# Designing an antibody Fv against a FluMu N-terminal domain protein

The target was a Mu-like prophage FluMu N-terminal domain-containing protein from Gammaproteobacteria, possibly just one domain of it.

Target sequence: MEGNVVDGLWIRSVPESFRRCGFRFTREGYGIALSALTDAQVEQLMADPNLVVKRGEFSHFGERLA

Starting Fv: VH: EVQLVESGGGLVKPGGSLKLSCAASGFTFSKYFMSWVRQTPEKRLEWVATILPGGDPTYYPDSVKGRFTISRDNAKNSLYLQMSSLRSEDTAMYYCARSPKGSIFPGPLEYWGQGTSVTVSS VL: EIVLTQSPALMAASPGEKVTITCSVSLSSSRSYIFWYQQKSETSPKPWIYGTSNLASGVPVRFSGSGSGTSYSLTISSMEAEDAATYYCQQLYRLPLTFGGGTKLEIK

Predicted complex (target, then binder):
């Protein structure tokens, strides 16, 4: 088991491709640790209707733990 | 089967420029975070740059920010590092490295290439 | 910047000896964890231990990792000649990403 936890956002875009906060997202998505984001970026990403954002605890391999 | 092959290293004078390349094969290149890491003559490992799958954003430590540019061409399965204003402390073996599948940025470095050597000397 | 200090920088061990390599971090968090890489002469580093304690694929079970807070370790329960290498720790929970200075382990 990967017993270590990363606080992060997993983000995918509603459209096929979408830029926000300097990131290019796709429908597949990817994860970004909170340590790599400012509070303003977190707020902006979580509020954008073109993005589907899951905030939580993840493994280093993207598995949501909580 | 995953392969990362760096090239473009060489000898360059301080203040000079050099562009490194990394050819990737054996995986769907466009889905992965890619990084450059260098190893100094004293054998210290230093993170140099990371680029996300879509080609941005890019991340750098202060020691190279503004002088180095990481980029990728997903159609060519290639990663690049453009280095300018080179200094003697940039002398190192430069490795191209790939994150694990599905990893969260920042993530560990699962596959490393053989490296390409850069020497900055007058 | 988070500084990782490895100890010792250089050590030797006889076959069968227990080996412990330490990585101290200058700043910790409740979610900090350490990655380990093994590098043999003339080769690039290989992932060895993920997330403090999880062995990478193919790593012999004589290796283990542990720690929390500011203190982490890599342990070899019984040294073998093939374990001679340099081991590096790495933190990934804050940018810039940083590595320890390395521990060169030699076989006696």
């Amino acid at each position: 088991m990967e017993g270590n936890v990363v606080d992060g956002l997993w983000i995918r875009s509603v459209p096929e491709s979408f830029r926000r906060c300097g990131f290019r997202f796709t429908r597949e998505g990817y994860g970004i640790a909170l340590s790599a984001l400012t509070d303003a970026q977190v707020e902006q990403l979580m509020a954008d209707p073109n993005l589907v954002v899951k905030r939580g605890e993840f493994s280093h391999f993207g598995e949501r733990l909580a | 089967e995953v392969q990362l092959v760096e090239s473009g290293g060489g000898l360059v004078k301080p203040g000079g420029s050099l562009k490194l390349s990394c050819a990737a094969s054996g995986f769907t290149f466009s889905k992965y975070f890619m990084s450059w890491v260098r190893q100094t003559p004293e054998k210290r490992l230093e993170w140099v740059a990371t680029i996300l799958p879509g080609g941005d954003p890019t991340y750098y430590p202060d020691s190279v920010k503004g002088r180095f540019t990481i980029s990728r061409d997903n159609a060519k399965n290639s990663l690049y590092l453009q280095m300018s204003s080179l200094r003697s402390e940039d002398t190192a073996m430069y490795y191209c490295a790939r994150s694990p599948k599905g990893s969260i940025f920042p993530g560990p470095l699962e596959y490393w290439g053989q490296g390409t050597s850069v020497t900055v000397s007058s | 910047e988070i500084v990782l200090t490895q100890s010792p920088a250089l050590m030797a061990a006889s076959p069968g000896e227990k080996v412990t390599i330490t990585c101290s971090v200058s700043l910790s968090s409740s979610r900090s964890y350490i990655f380990w890489y093994q590098q043999k002469s003339e080769t690039s580093p290989k992932p060895w231990i993920y997330g403090t304690s999880n062995l990478a694929s193919g790593v012999p079970v004589r290796f283990s990792g542990s720690g929390s807070g500011t203190s982490y370790s890599l342990t070899i329960s019984s040294m073998e000649a093939e374990d001679a290498a340099t081991y590096y720790c790495q933190q990934l929970y804050r940018l810039p990403l940083t590595f320890g200075g390395g521990t060169k382990l030699e076989i006696k």

The site combined a largely nonpolar patch (V6, W10, I32, A33, F58), exposed rings (F23, Y30, H60, F61) and charged residues such as R19, R24 and E28. Binder residues always carry VH or VL, target residues have no prefix, and numbering is sequential along each chain.

All structures and binding effects here were computed predictions, not measurements. Each variant was built on and compared with the best design so far, the incumbent.

## 1. VH P57->L, VL R31->Y and VL S32->G

This variant was predicted to associate less readily than the incumbent, and its pose was uncertain. VH P57 had packed on F23, while VL R31 had packed on V5 and formed salt bridges with D7 and E57. VL S32 had no steady contact. Tyrosine cannot form salt bridges, but any of the three mutations could have mattered.

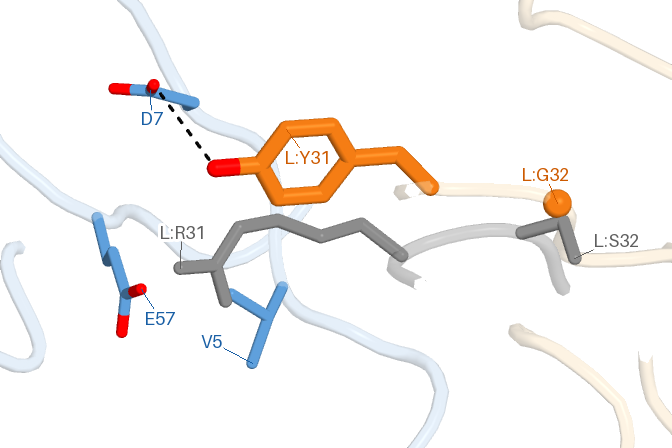
VL R31->Y and VL S32->G near V5, D7 and E57, with old side chains gray, new ones orange and target residues blue. Each close-up shows one of several predicted models, with close polar atoms joined by dashes; the description keeps to bonds found in a majority of the models.

## 2. VH I104->T and VH P106->S

Following these mutations, the target was predicted to be bound far worse, with no reliable pose. In CDR-H3, VH I104 had nestled among V6, W10, G31, I32, A33, F58 and G62, whereas VH P106 only grazed the target. Polar threonine probably suited that patch poorly, and serine may have loosened the loop.

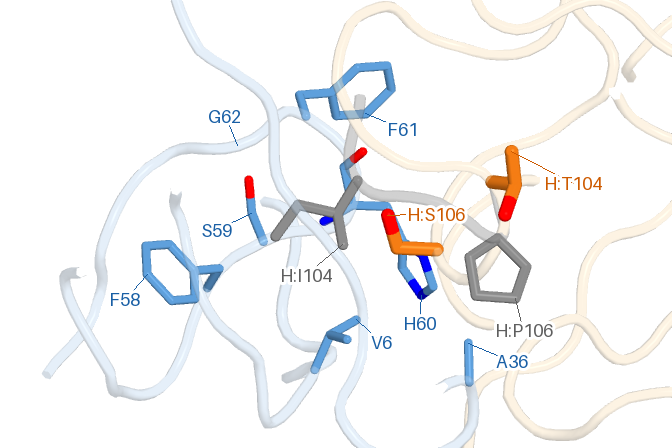
VH I104->T and VH P106->S laid onto the earlier pose, near V6, A36, F58 and H60.

## 3. VH F33->G

Versus the incumbent, this variant was predicted to be about as good a binder, and it was not kept. The CDR-H1 ring had packed on Y30, and glycine made no steady contact. The VH D56 salt bridge with R24 and VL Y33 packing on N4 also vanished, suggesting that all three contacts were dispensable here.

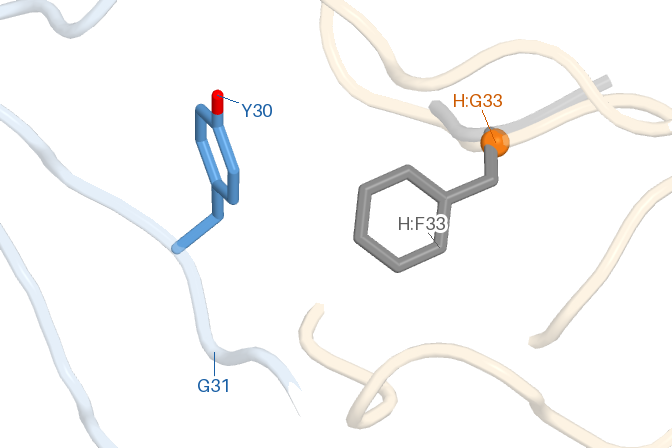
VH F33->G beside Y30 and G31.

## 4. VH I104->Q and VL R31->F

In terms of predicted binding, this pair was a step backward, and no dependable pose emerged. Glutamine offered an amide to the nonpolar patch that isoleucine had filled, and phenylalanine removed the charge that had paired with D7 and E57. Either could explain the decline.

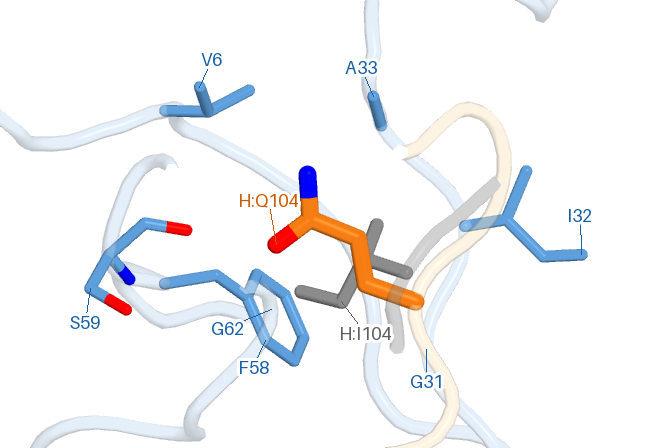
VH I104->Q among V6, I32, A33 and F58.

## 5. VH I104->A and VL G51->S

When these mutations went into the binder, predicted affinity fell and the pose became uncertain. Alanine was nonpolar but probably too short to replace isoleucine's packing. Serine may also have disturbed CDR-L2, where the VL G51 backbone had hydrogen-bonded to N4.

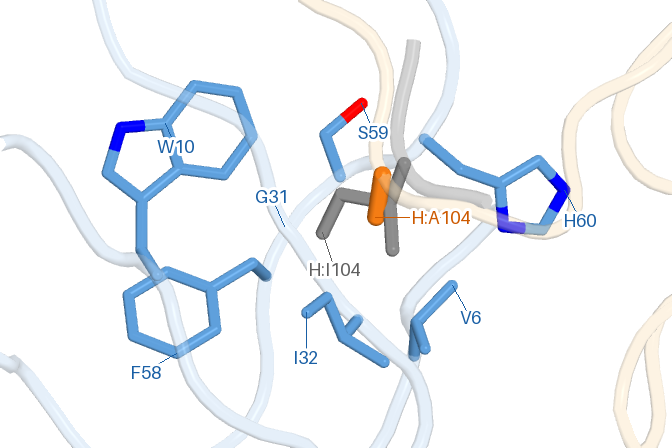
VH I104->A among V6, W10, I32 and F58.

## 6. VH G54->N and VH Y59->F

Introduced together, these CDR-H2 mutations were roughly neutral for predicted binding and were not kept. Asparagine lost glycine's backbone hydrogen bond to R24, while phenylalanine packed on F23, which tyrosine had only brushed. VL Y33 packing on H60 and VL Y50 packing on F61 also disappeared. Gains and losses may have offset each other.

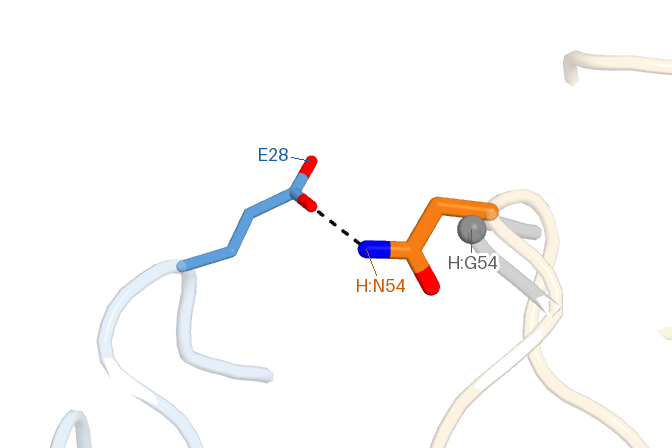
VH G54->N near E28, with the old binder laid onto the new pose.

## 7. VH K31->N, VH F105->V and VL Y33->L

This variant was predicted to associate less readily than the incumbent and could not be placed reliably. VH K31 had formed a salt bridge with E28, and VH F105 had packed on A36, its backbone bonding to G31 and A33. VL Y33 had packed on N4 and both packed and hydrogen-bonded with V5, V6 and H60. Losing a charge and two rings at once left the cause unresolved.

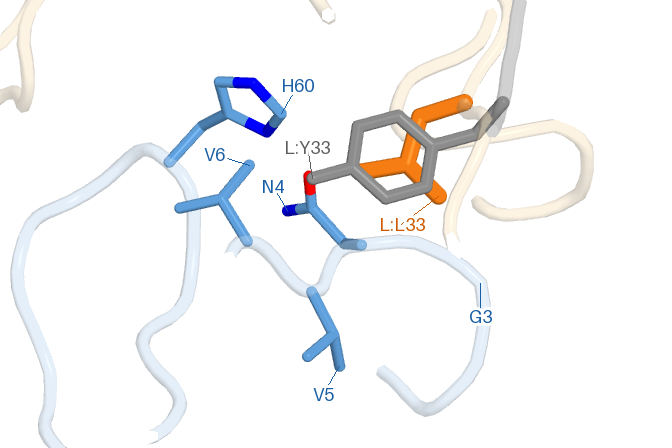
VL Y33->L near N4, V5, V6 and H60.

## 8. VH S103->A and VL F35->V

Following these mutations, the target was predicted to be bound better, and the variant became the incumbent. Like serine, VH A103 lightly touched G31, H60 and F61, and it also grazed W10. VL V35 gave up phenylalanine's packing on H60, and VH D56 lost its salt bridge with R24. The contacts did not explain the gain, though shedding a hydroxyl near aromatic rings may have helped.

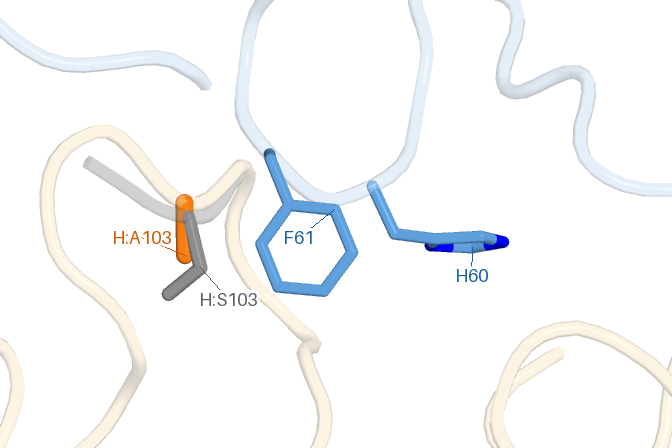
VH S103->A beside H60 and F61.

## 9. VH K31->R, VH L52->W and VL Y33->S

Versus the new incumbent, this variant was predicted to be a much weaker binder, with no trustworthy pose. Arginine preserved the charge facing E28. Tryptophan, however, may have crowded F23 and Y30, where leucine had packed, and serine lacked the ring that had rested on H60.

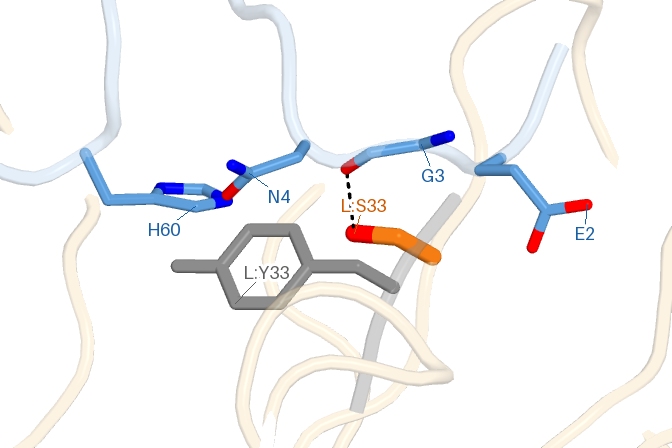
VL Y33->S near E2, G3, N4 and H60.

## 10. VH K31->H

In terms of predicted binding, this mutation was an improvement, and it was carried forward. Histidine kept lysine's packing on E28 without the salt bridge, while VL R31 stopped packing on D7. Exposed salt bridges often contribute little because water competes for both charges, but the source of the gain was unclear.

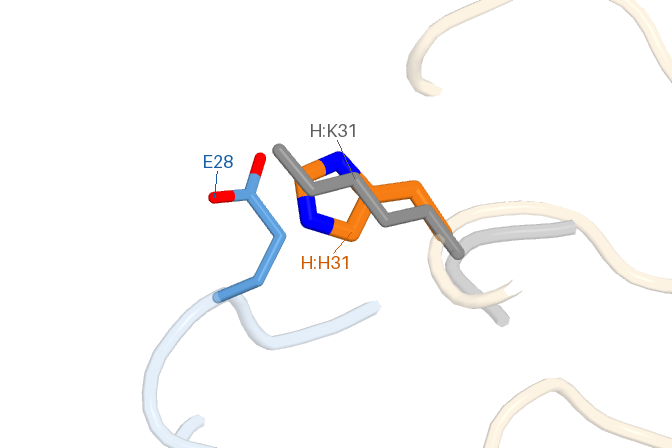
VH K31->H beside E28.

## 11. VL L92->G

When this mutation went into CDR-L3, predicted affinity fell sharply. Neither residue contacted the target steadily, and the VH D56 salt bridge with R24 and VL R31 packing on D7 actually returned. The effect was presumably indirect, perhaps through loop shape in this sequence context.

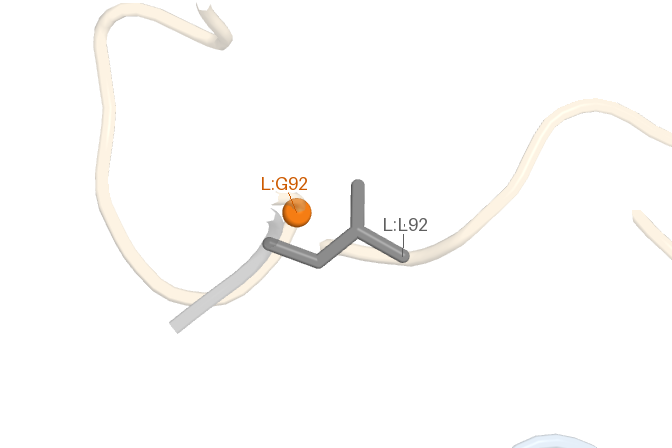
VL L92->G, with no target residue close enough to draw.

## 12. VL Y93->T

Introduced into CDR-L3, this mutation was roughly neutral for predicted binding and was not kept. The tyrosine's backbone had hydrogen-bonded to S35, which threonine only skimmed. Neither that bond nor the ring seemed essential.

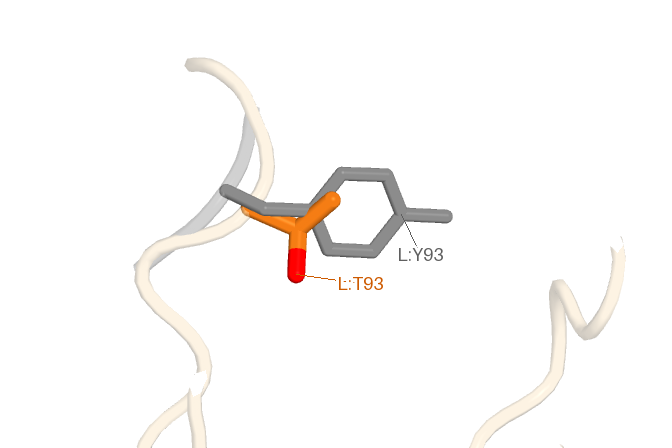
VL Y93->T, with no target residue close enough to draw.

## 13. VL Y93->D

This variant was predicted to associate about as readily as the incumbent, which stayed in place. Aspartate likewise traded the hydrogen bond for slight contact with S35. Tolerance of a negative charge suggested a fairly exposed position.

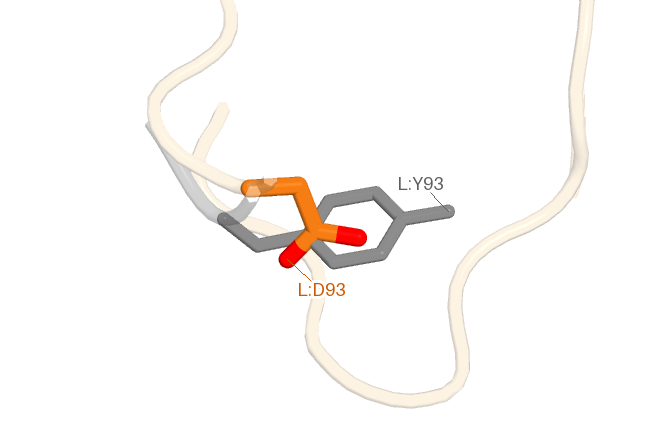
VL Y93->D, with no target residue close enough to draw.

## 14. VH G107->A, VL L92->G and VL Y93->Q

Following these mutations, the target was predicted to be bound better, and all three were carried forward. VL Q93 packed on H60 instead of bonding to S35. VL G92 now grazed H60, as did VH A107, like the glycine before it. VH F105 shifted its packing from A36 to I32, and VL Y33 gained F61. VH D56 packing on R19 and the VL R31 salt bridge with E57 were lost.

VL L92->G had been strongly unfavorable alone, so its effect may have depended on its partners. No single mutation could be credited.

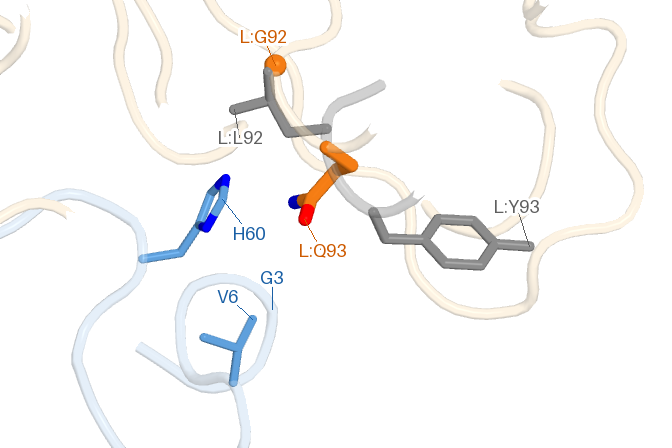
VL Y93->Q and VL L92->G near G3, V6 and H60.

## 15. VH G54->S

Versus the incumbent, this variant was predicted to be a much weaker binder. Glycine had only brushed R24, T26 and Y30, whereas serine packed on R24 and hydrogen-bonded to it. However, VH D56 lost its backbone bond to R24, VH F105 returned from I32 to A36, VL Y33 left F61, and VL R31 regained E57. The local gain may have displaced better contacts. Asparagine had been tolerated in an earlier background, so glycine was not universally required.

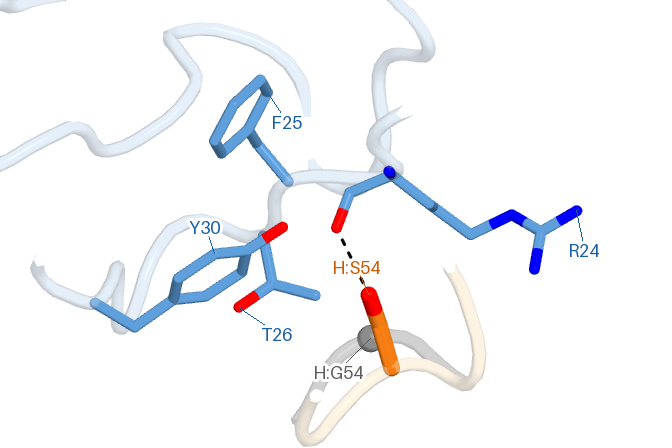
VH G54->S near R24, F25, T26 and Y30.

## 16. VH G102->P and VH P106->Y

In terms of predicted binding, this pair was a large step backward, leaving the pose unresolved. VH G102 had lightly touched W10, S59 and G62, and the VH P106 backbone had hydrogen-bonded to H60. Adding one proline and removing another plausibly reshaped the loop presenting VH I104.

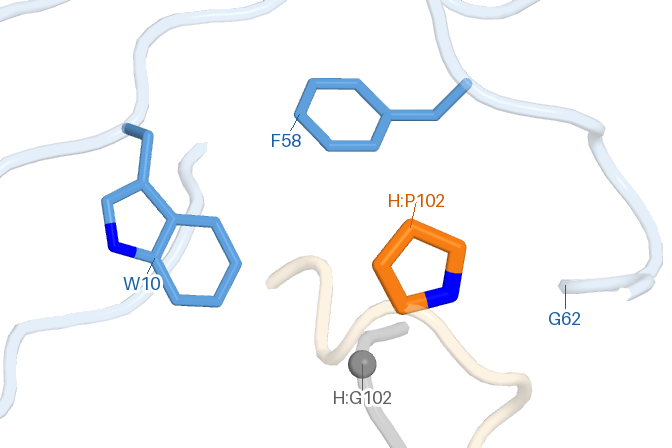
VH G102->P near W10, F58 and G62.

## 17. VH P53->A

When this mutation went into CDR-H2, predicted affinity dropped steeply. Proline had packed on Y30, which alanine hardly reached. VH F105 also lost I32 and VL Y33 lost F61, although VL R31 regained E57. Proline probably supplied both a surface for the aromatic ring and a rigid turn.

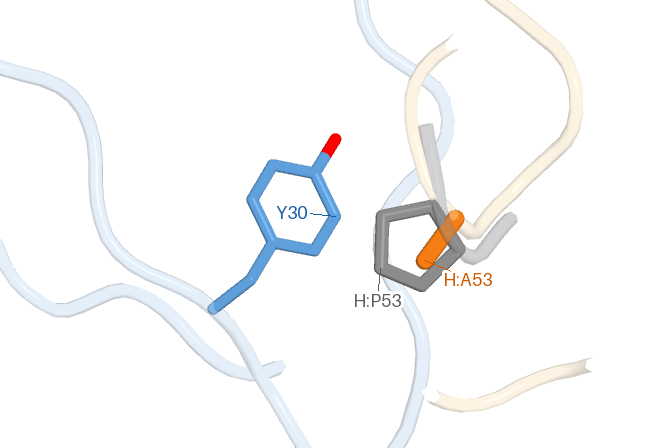
VH P53->A beside Y30.

## 18. VH P106->N

Introduced alone, this mutation was a major setback for predicted binding, and no convincing pose remained. Proline's hydrogen bond to H60 had used its backbone, which asparagine could in principle also offer. The ring's constraint on CDR-H3 was therefore the likelier loss, consistent with the serine and tyrosine variants.

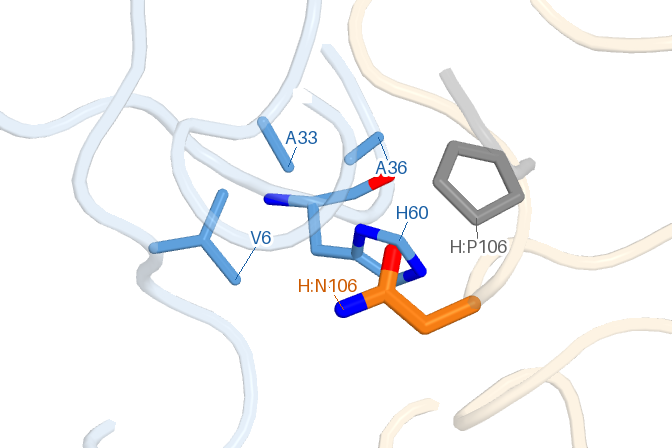
VH P106->N laid onto the earlier pose, near V6, A33, A36 and H60.

## The best design and what the target wants

The best design was variant 14, carrying VH K31->H, VH S103->A, VH G107->A, VL F35->V, VL L92->G and VL Y93->Q. It was predicted to bind far better than the start, with a moderately confident interface.

Final Fv: VH: EVQLVESGGGLVKPGGSLKLSCAASGFTFSHYFMSWVRQTPEKRLEWVATILPGGDPTYYPDSVKGRFTISRDNAKNSLYLQMSSLRSEDTAMYYCARSPKGAIFPAPLEYWGQGTSVTVSS VL: EIVLTQSPALMAASPGEKVTITCSVSLSSSRSYIVWYQQKSETSPKPWIYGTSNLASGVPVRFSGSGSGTSYSLTISSMEAEDAATYYCQQGQRLPLTFGGGTKLEIK

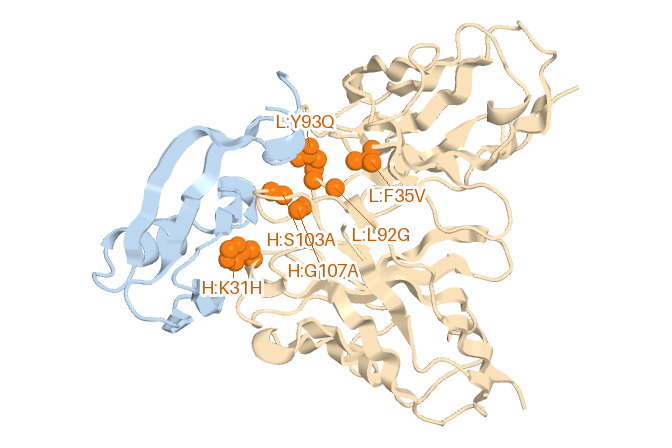
The final complex, with the target pale blue, the binder pale orange and side chains that differ from the start as orange spheres.

The predictions favored a sizable nonpolar side chain at VH I104, against V6, W10, I32, A33 and F58, although this position was never mutated alone. Beside it, VH F105 bonded backbone to backbone with G31 and A33. Single mutations gave firmer support for VH P106 near H60, VH P53 against Y30, histidine over lysine facing E28, and glycine over serine at VH 54.

The target's exposed rings were met by packing partners: VH L52 and VH P57 on F23, VL Y33 and VL Q93 on H60, and VH P100, VH P108, VL Y33 and VL Y50 on F61. Salt bridges joined VH D56 to R19, VH K101 to E63 and VH E110 to R64, but their value was untested.

The predictions argued against replacing VH P53 or VH P106 and against VL L92->G alone. More tentatively, they disfavored shrinking VH I104, making it polar, or removing VL R31's charge or VL Y33's ring. Nonpolar fit and loop shape appeared to matter more than extra polar contacts.